The target was Phosphate-selective porin O and P from Prevotella sp. tf2-5, possibly a single domain of it.

Target sequence: MIRNSVIGELHYQPAAHWNLFVKGAVEKASLRKVEAFRNYRTSYTYQAAVQWFPDLTQDARLSLAYVGKSVKYKDGCGLEDYNNNRIELSLIYRIKVY

Starting nanobody, numbered sequentially along the chain: QVQLQESGGGLVQAGGSLRLSCAASGITDSNYYMAWYRQTPGKQRERIAIIFSGGGAYYVDSVKGRFTISRDDAKNTMYLQMNSLIPEDTAVYYCNLDRFRFYGFTDFWGRGTQVTVSS

Co-folded model of the target and the binder:
Amino acid sequence: MIRNSVIGELHYQPAAHWNLFVKGAVEKASLRKVEAFRNYRTSYTYQAAVQWFPDLTQDARLSLAYVGKSVKYKDGCGLEDYNNNRIELSLIYRIKVY
Amino acid sequence: QVQLQESGGGLVQAGGSLRLSCAASGITDSNYYMAWYRQTPGKQRERIAIIFSGGGAYYVDSVKGRFTISRDDAKNTMYLQMNSLIPEDTAVYYCNLDRFRFYGFTDFWGRGTQVTVSS
Repeated sequence: MIRNSVIGELHYQPAAHWNLFVKGAVEKASLRKVEAFRNYRTSYTYQAAVQWFPDLTQDARLSLAYVGKSVKYKDGCGLEDYNNNRIELSLIYRIKVY
Repeated sequence: QVQLQESGGGLVQAGGSLRLSCAASGITDSNYYMAWYRQTPGKQRERIAIIFSGGGAYYVDSVKGRFTISRDDAKNTMYLQMNSLIPEDTAVYYCNLDRFRFYGFTDFWGRGTQVTVSS
């Protein structure tokens, strides 16, 4: 399988305690040595998050995200298009050791 | 790739002042947090000041009232104005920049600049 993708991410911090993110990706997939399956699958991923920092060190944040995916198949490949969507709650943190 | 270059360090007598600069290159926007750290031999680096993309600042108690952090987003440059210096401020001062990621952190460090305060 061969995969080609383009990914973009935008970040905005409107205040010290808050991040906003938007992320998108497009991926095209092919089966090797099968011309009928060249770019047989296109996947679209789209995500948005609101993130909160409990303190001003910004070493940890709570992230509430929407994650969506849409998969489109080439006509005649015998597969049906589908979507899925989810909400994620994540704790994102680092430990700075020096 | 993001690169950070500190300048403005040197030798100064107690009671004096220095202004440190940190120029960031490889940056296309101002949505990043920056901080100053310092380190003396045999000790861990200490985060002493933070400046947020919105312009707010945080200081540890040992420098509060004496040091002022600022940024010029047009130049992608951060400054640390250090006043009323004491010999205990002698350290290597490091610039730190963090560009947050959706699921993580991407931070960068300068090489450091020596500040020496003589009595």

All structures and outcomes below were predicted by computation, and none was measured in an experiment.

## Step 1: Positions 33, 52 and 98

With Y33D+F52A+D98P, predicted affinity fell sharply. In the parent, the binder's Y33 and F52 lay against target Q58, F52 also reached A16, and D98 formed a salt bridge with target R94. The edits removed both rings and that charge pair. The variant could not be placed reliably, leaving the cause uncertain.

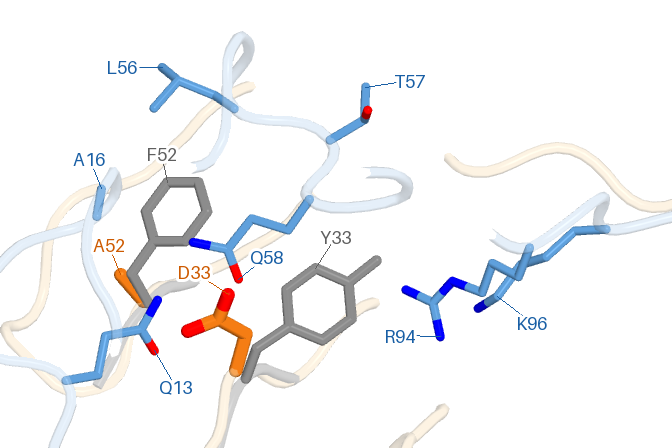
Y33D+F52A overlaid on the parent's pose near target A16 and Q58, with old side chains gray, new ones orange and target residues blue. Throughout, dashed lines are the polar contacts of just the one model drawn; a bond that most other predictions lack is treated as absent in the text.

## Step 2: Positions 98, 103 and 105

D98E+Y103F+F105Q was predicted to bind far worse. In CDR3, Y103 had hydrogen-bonded to target Q47 and E88, which phenylalanine cannot do, while F105 had rested against target D59, I92, Y93 and R94. Either loss could have mattered, but no dependable pose emerged.

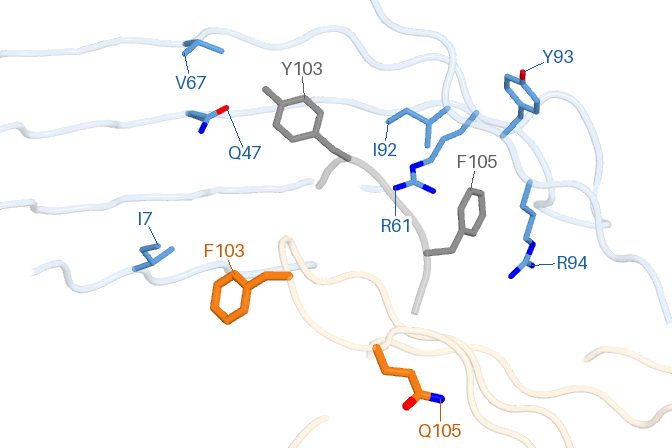
F105Q+Y103F overlaid on the parent's pose near target Q47, I92, Y93 and R94.

## Step 3: Positions 52 and 105

F52M+F105V lowered predicted affinity steeply. Flexible methionine and short valine remained hydrophobic, but lacked the flat faces that had met target A16 and Q58, and I92 through R94, respectively. Shape may have mattered, although the variant's placement was too uncertain to tell.

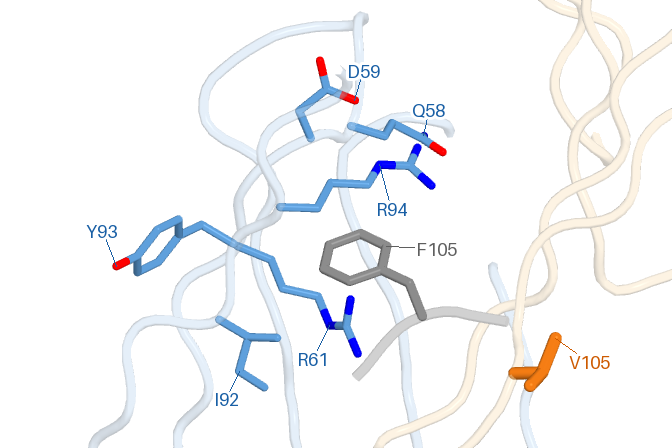
F105V overlaid on the parent's pose beside target D59, I92, Y93 and R94.

## Step 4: Positions 100, 103 and 107

Predicted affinity fell with F100W+Y103Q+D107E. Binder F100 had touched target H11, F21, F53, Q58 and R61, whereas the larger tryptophan met only H11 and Q13. Q103 merely grazed E88 and its neighbours, losing the tyrosine's hydrogen bonds, and binder F102 slipped off target K23 and A48. These losses apparently outweighed E107 pairing with target R94 as well as K96.

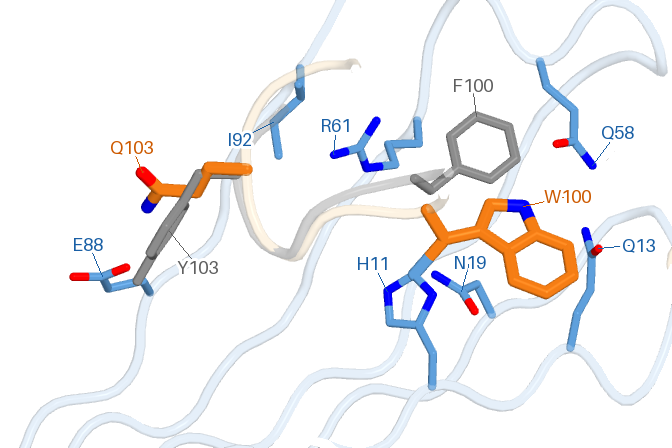
F100W+Y103Q with target H11, Q13, R61 and E88.

## Step 5: Positions 31, 102 and 107

The N31Q+F102D+D107E variant was predicted to bind much worse. Binder N31, in CDR1, had hydrogen-bonded to the backbone of target H11, and F102 had covered target F21, K23, Q47, A48, A49 and A65. Putting a carboxylate on that largely nonpolar strand surface was plausibly costly, though no trustworthy pose confirmed it.

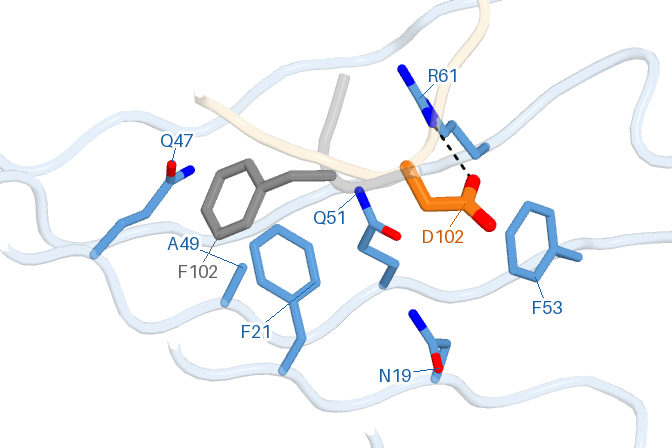
F102D near target F21, Q47, A49 and Q51.

## Step 6: Positions 52 and 102

F52L+F102Y was predicted to bind worse. Leucine removed the ring beside target A16 and Q58, while tyrosine added a hydroxyl to the ring lying over target F21 and A49. That hydroxyl may have lacked room or a partner, but the complex was too uncertain to separate the edits.

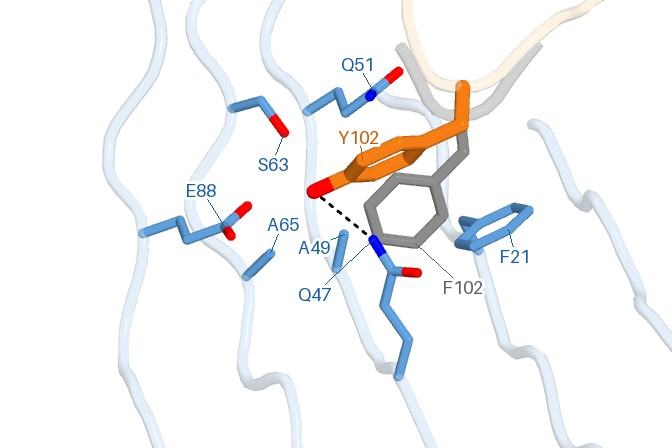
F102Y near target F21, A49 and A65.

## Step 7: Positions 52 and 107

F52I+D107F left predicted affinity about the same, and the parent was retained. I52 kept contact with target A16 and exchanged Q58 for Q13. F107 gave up the salt bridge to target K96 and leaned against R94, while binder F105 lost target D59. Neither the ring at 52 nor the acid at 107 appeared indispensable.

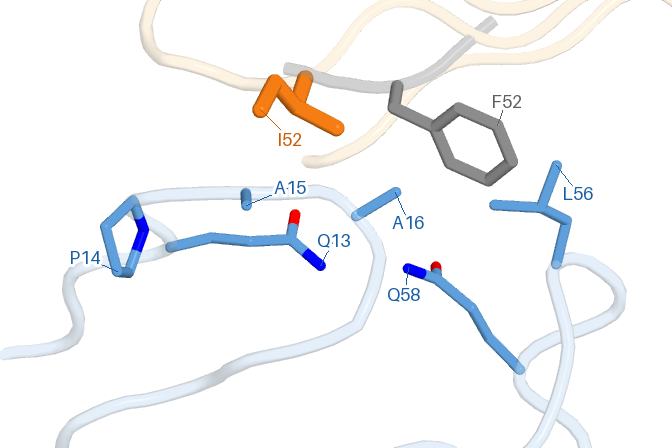
F52I beside target Q13, A16 and Q58.

## Step 8: Positions 33, 101 and 105

With Y33N+R101T+F105Y, predicted affinity rose, and this variant became the parent. N33 hydrogen-bonded to target Q13 and Q58, where tyrosine had only rested against Q58. Y105 preserved the phenylalanine's contacts and added hydrogen bonds to the backbone of target Q58 and D59. T101 lost the salt bridge to target E9 but kept its backbone bond to R61. The new polar contacts probably offset that loss and the backbone bonds lost between binder N31 and target H11, and binder R47 and target T57.

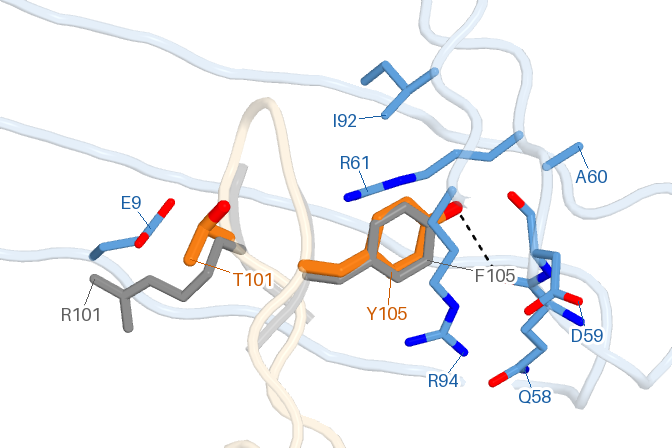
F105Y+R101T with target E9, Q58, D59 and R61.

## Step 9: Positions 102 and 103

F102Y+Y103N brought a large fall in predicted affinity. A hydroxyl was again added to the ring covering target F21 and A49, and asparagine was probably too short to preserve Y103's hydrogen bond to target E88. Without a credible pose, both explanations remained tentative.

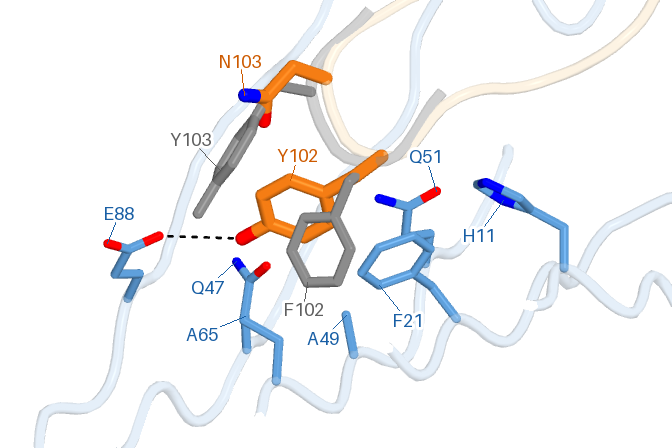
F102Y+Y103N near target F21, A49 and E88.

## Step 10: Positions 98 and 100

D98F+F100P was predicted to bind better and was carried forward. F98 surrendered the salt bridge to target R94 and only brushed that area. P100 kept target F53 but lost F21 and Q58. Elsewhere, binder N31 regained its bond to the H11 backbone and binder R47 paired with target D59, while binder Y37 lost its bond to target K96. The edited residues' contacts did not explain the gain; proline may have stiffened CDR3 in a useful shape.

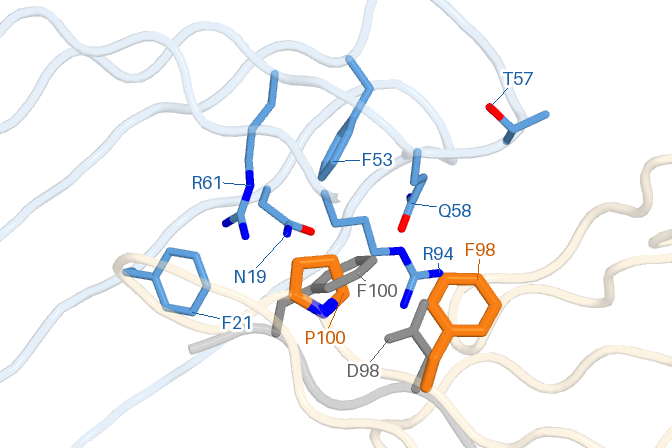
F100P+D98F with target F21, F53, Q58 and R94.

## Step 11: Positions 98 and 99

Predicted affinity fell heavily with F98L+R99G. Binder F98 had made only glancing contacts, but R99 had lain against target H11. Glycine removed that side chain and may have loosened CDR3, although the binder could not be positioned with any certainty.

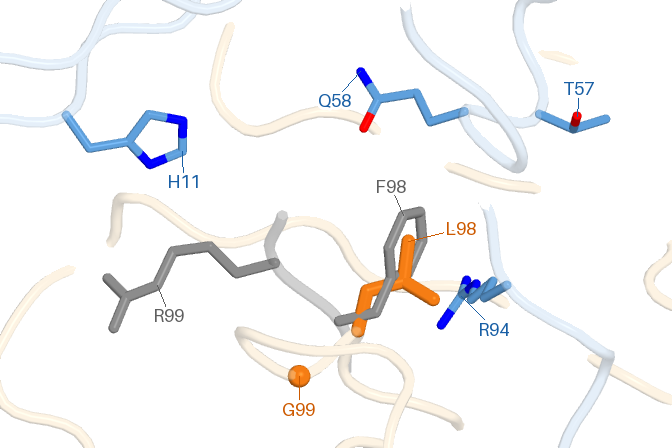
F98L+R99G overlaid on the parent's pose near target H11, Q58 and R94.

## Step 12: Positions 104 and 105

G104H+Y105Q was predicted to bind worse. H104 preserved the backbone bond to target R61. Q105 still touched target R94 but lost the bonds to the Q58 and D59 backbone, and binder N33 also released Q58. Despite new contacts elsewhere, a weaker hold on this target loop was a likely cause.

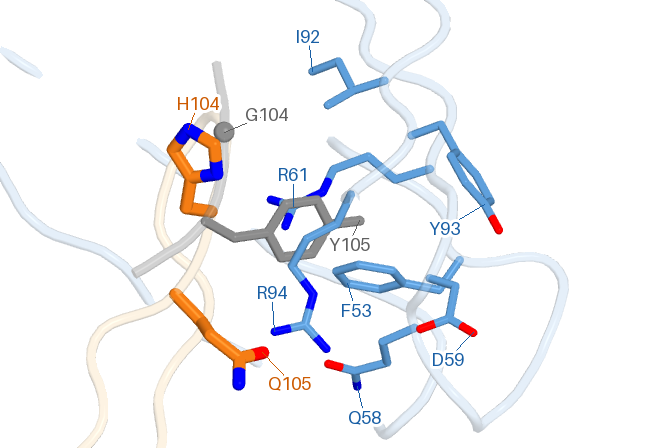
Y105Q+G104H with target Q58, D59, R61 and R94.

## Step 13: Positions 31, 50 and 102

For N31M+I50T+F102S, predicted affinity fell a long way. M31 lost the hydrogen bonds to target H11, and T50 lost the contact with target T57. S102 kept F21 and a backbone bond to Q51, but no longer covered target Q47, A48, A49 or A65. Binder Y103 also released target E88. Several anchors went together, so none could take sole blame.

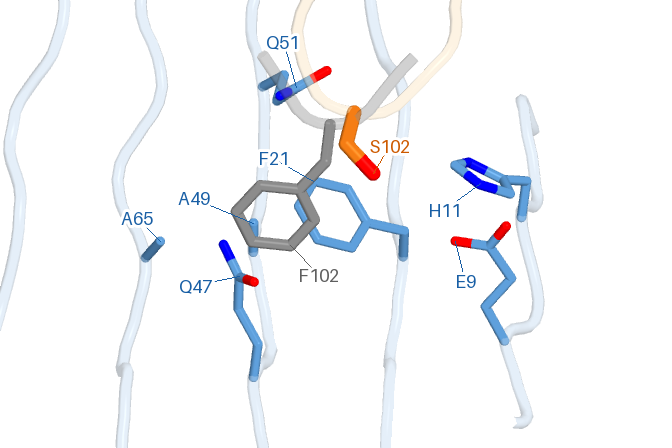
F102S with target F21, Q47, A49 and A65.

## Step 14: Positions 33, 98 and 100

N33D+F98D+P100F was predicted to bind far worse. It reversed step 10 and put an acid where binder N33 had bonded to target Q13 and Q58. Aspartate cannot donate side-chain hydrogen bonds as asparagine does, which may have added to the cost of the reversal. No reliable complex was obtained.

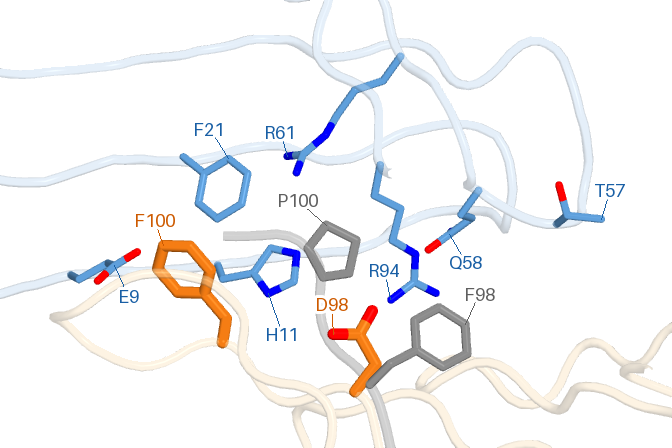
P100F+F98D overlaid on the parent's pose near target F21, Q58 and R94.

## Step 15: Positions 54 and 105

G54L+Y105I cut predicted affinity sharply. In CDR2, L54 reached target P14, where glycine had only skimmed Q13. I105 stayed against target R94 but had no hydroxyl for the Q58 and D59 backbone. That loss echoed step 12, though replacing glycine could also have strained CDR2.

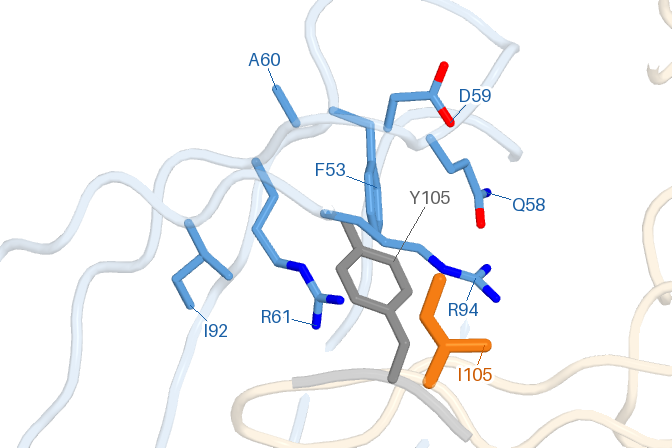
Y105I beside target Q58, D59 and R94.

## Step 16: Positions 33, 105 and 107

Predicted affinity fell with N33G+Y105F+D107E. G33 lost the hydrogen bonds to target Q13 and Q58, and F105 touched Q58 and R94 without bonding to the target backbone. E107 preserved the salt bridge that D107 now made with R94. The pose shifted, separating binder R47 from target T57 and D59. The result suggested that the polar groups at 33 and 105 jointly helped seat the binder.

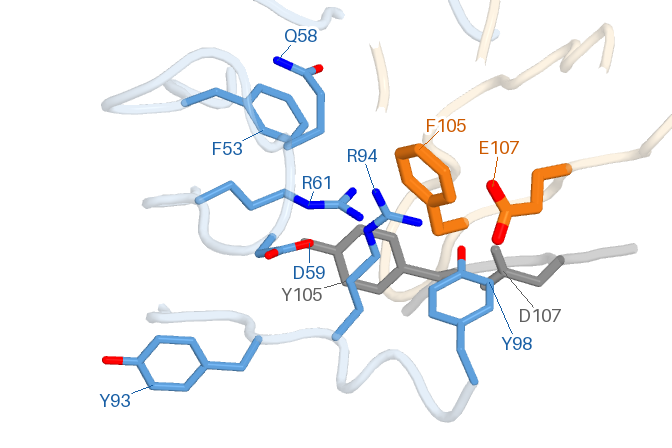
Y105F+D107E with target Q58, D59 and R94.

## Step 17: Positions 52, 56 and 99

F52H+G56S+R99K was predicted to bind better and became the parent. H52 retained the ring contacts with target A16, L56 and Q58 and added a hydrogen bond to the L56 backbone. Binder S56 lightly touched target A16 and L56, while K99 stayed against target H11 as arginine had. The histidine's new bond was a plausible source of the gain, but was not tested alone.

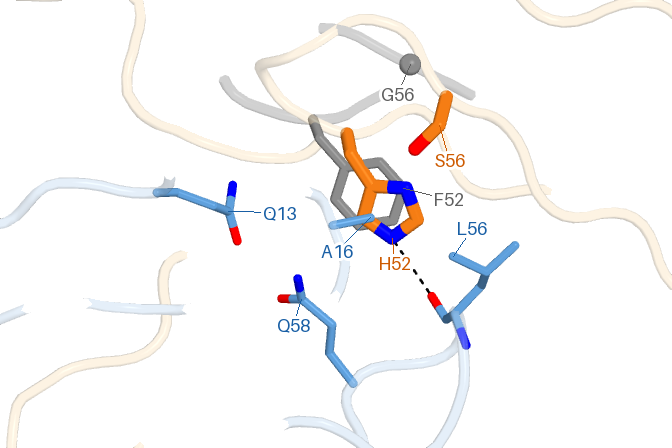
F52H+G56S with target A16, L56 and Q58.

## Step 18: Positions 98, 99 and 105

With F98H+K99E+Y105H, predicted affinity fell steeply. H98 altered a marginal contact, E99 reversed the charge beside target H11, and H105 probably lacked tyrosine's reach to the target Q58 and D59 backbone. The modelled complex was too doubtful to distinguish these effects.

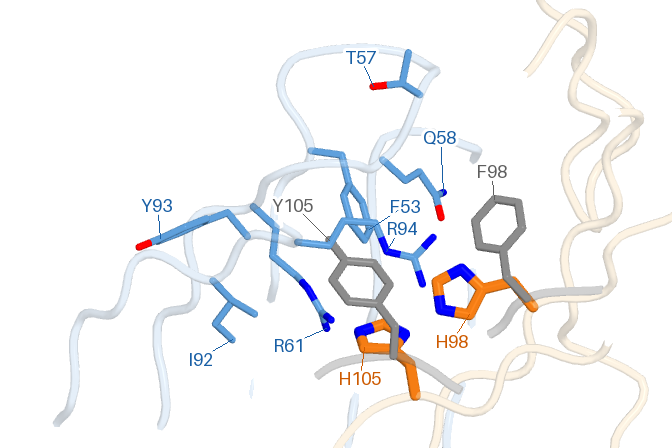
Y105H+F98H overlaid on the parent's pose near target T57, Q58 and R94.

## What the predictions favored

The best design came from step 17 and carried Y33N+F52H+G56S+D98F+R99K+F100P+R101T+F105Y. It was predicted to bind far better than the start, with moderate confidence in its interface.

Final sequence: QVQLQESGGGLVQAGGSLRLSCAASGITDSNYNMAWYRQTPGKQRERIAIIHSGGSAYYVDSVKGRFTISRDDAKNTMYLQMNSLIPEDTAVYYCNLFKPTFYGYTDFWGRGTQVTVSS

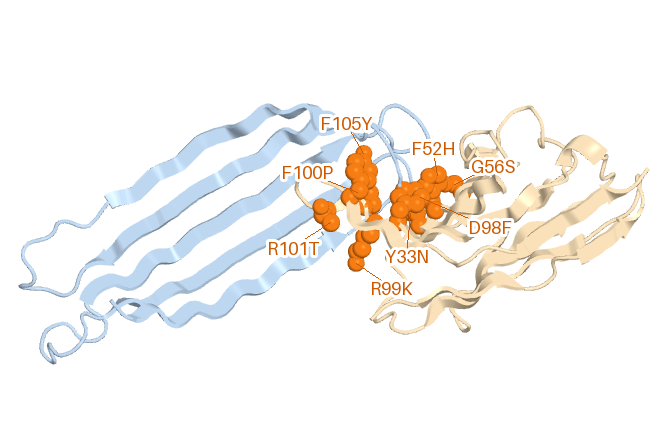
The final complex, with the target pale blue, the binder pale orange and side chains that differ from the start shown as orange spheres.

On the target's strands, the predictions favored binder F102 covering the patch around F21, A49 and A65, Y103 bonding to E88, and N31 bonding to H11. The CDR3 backbone at 101 and 104 held target R61.

Along the target loop from L56 to D59, they favored side chains that fitted closely and also made hydrogen bonds: Y105 and H52 to the backbone, and N33 to Q58 and nearby Q13. Framework R47 paired with target D59. Proline at 100, accompanied by F98, and a long basic residue at 99 suited CDR3. Salt bridges from 98, 101 and 107 appeared more expendable.

The changes to avoid were replacing F102 or Y103, even conservatively, removing the tyrosine hydroxyl at 105, and placing glycine or an acid at 33 or 99. Because every edit came with others, these preferences remained inferences from recurring patterns.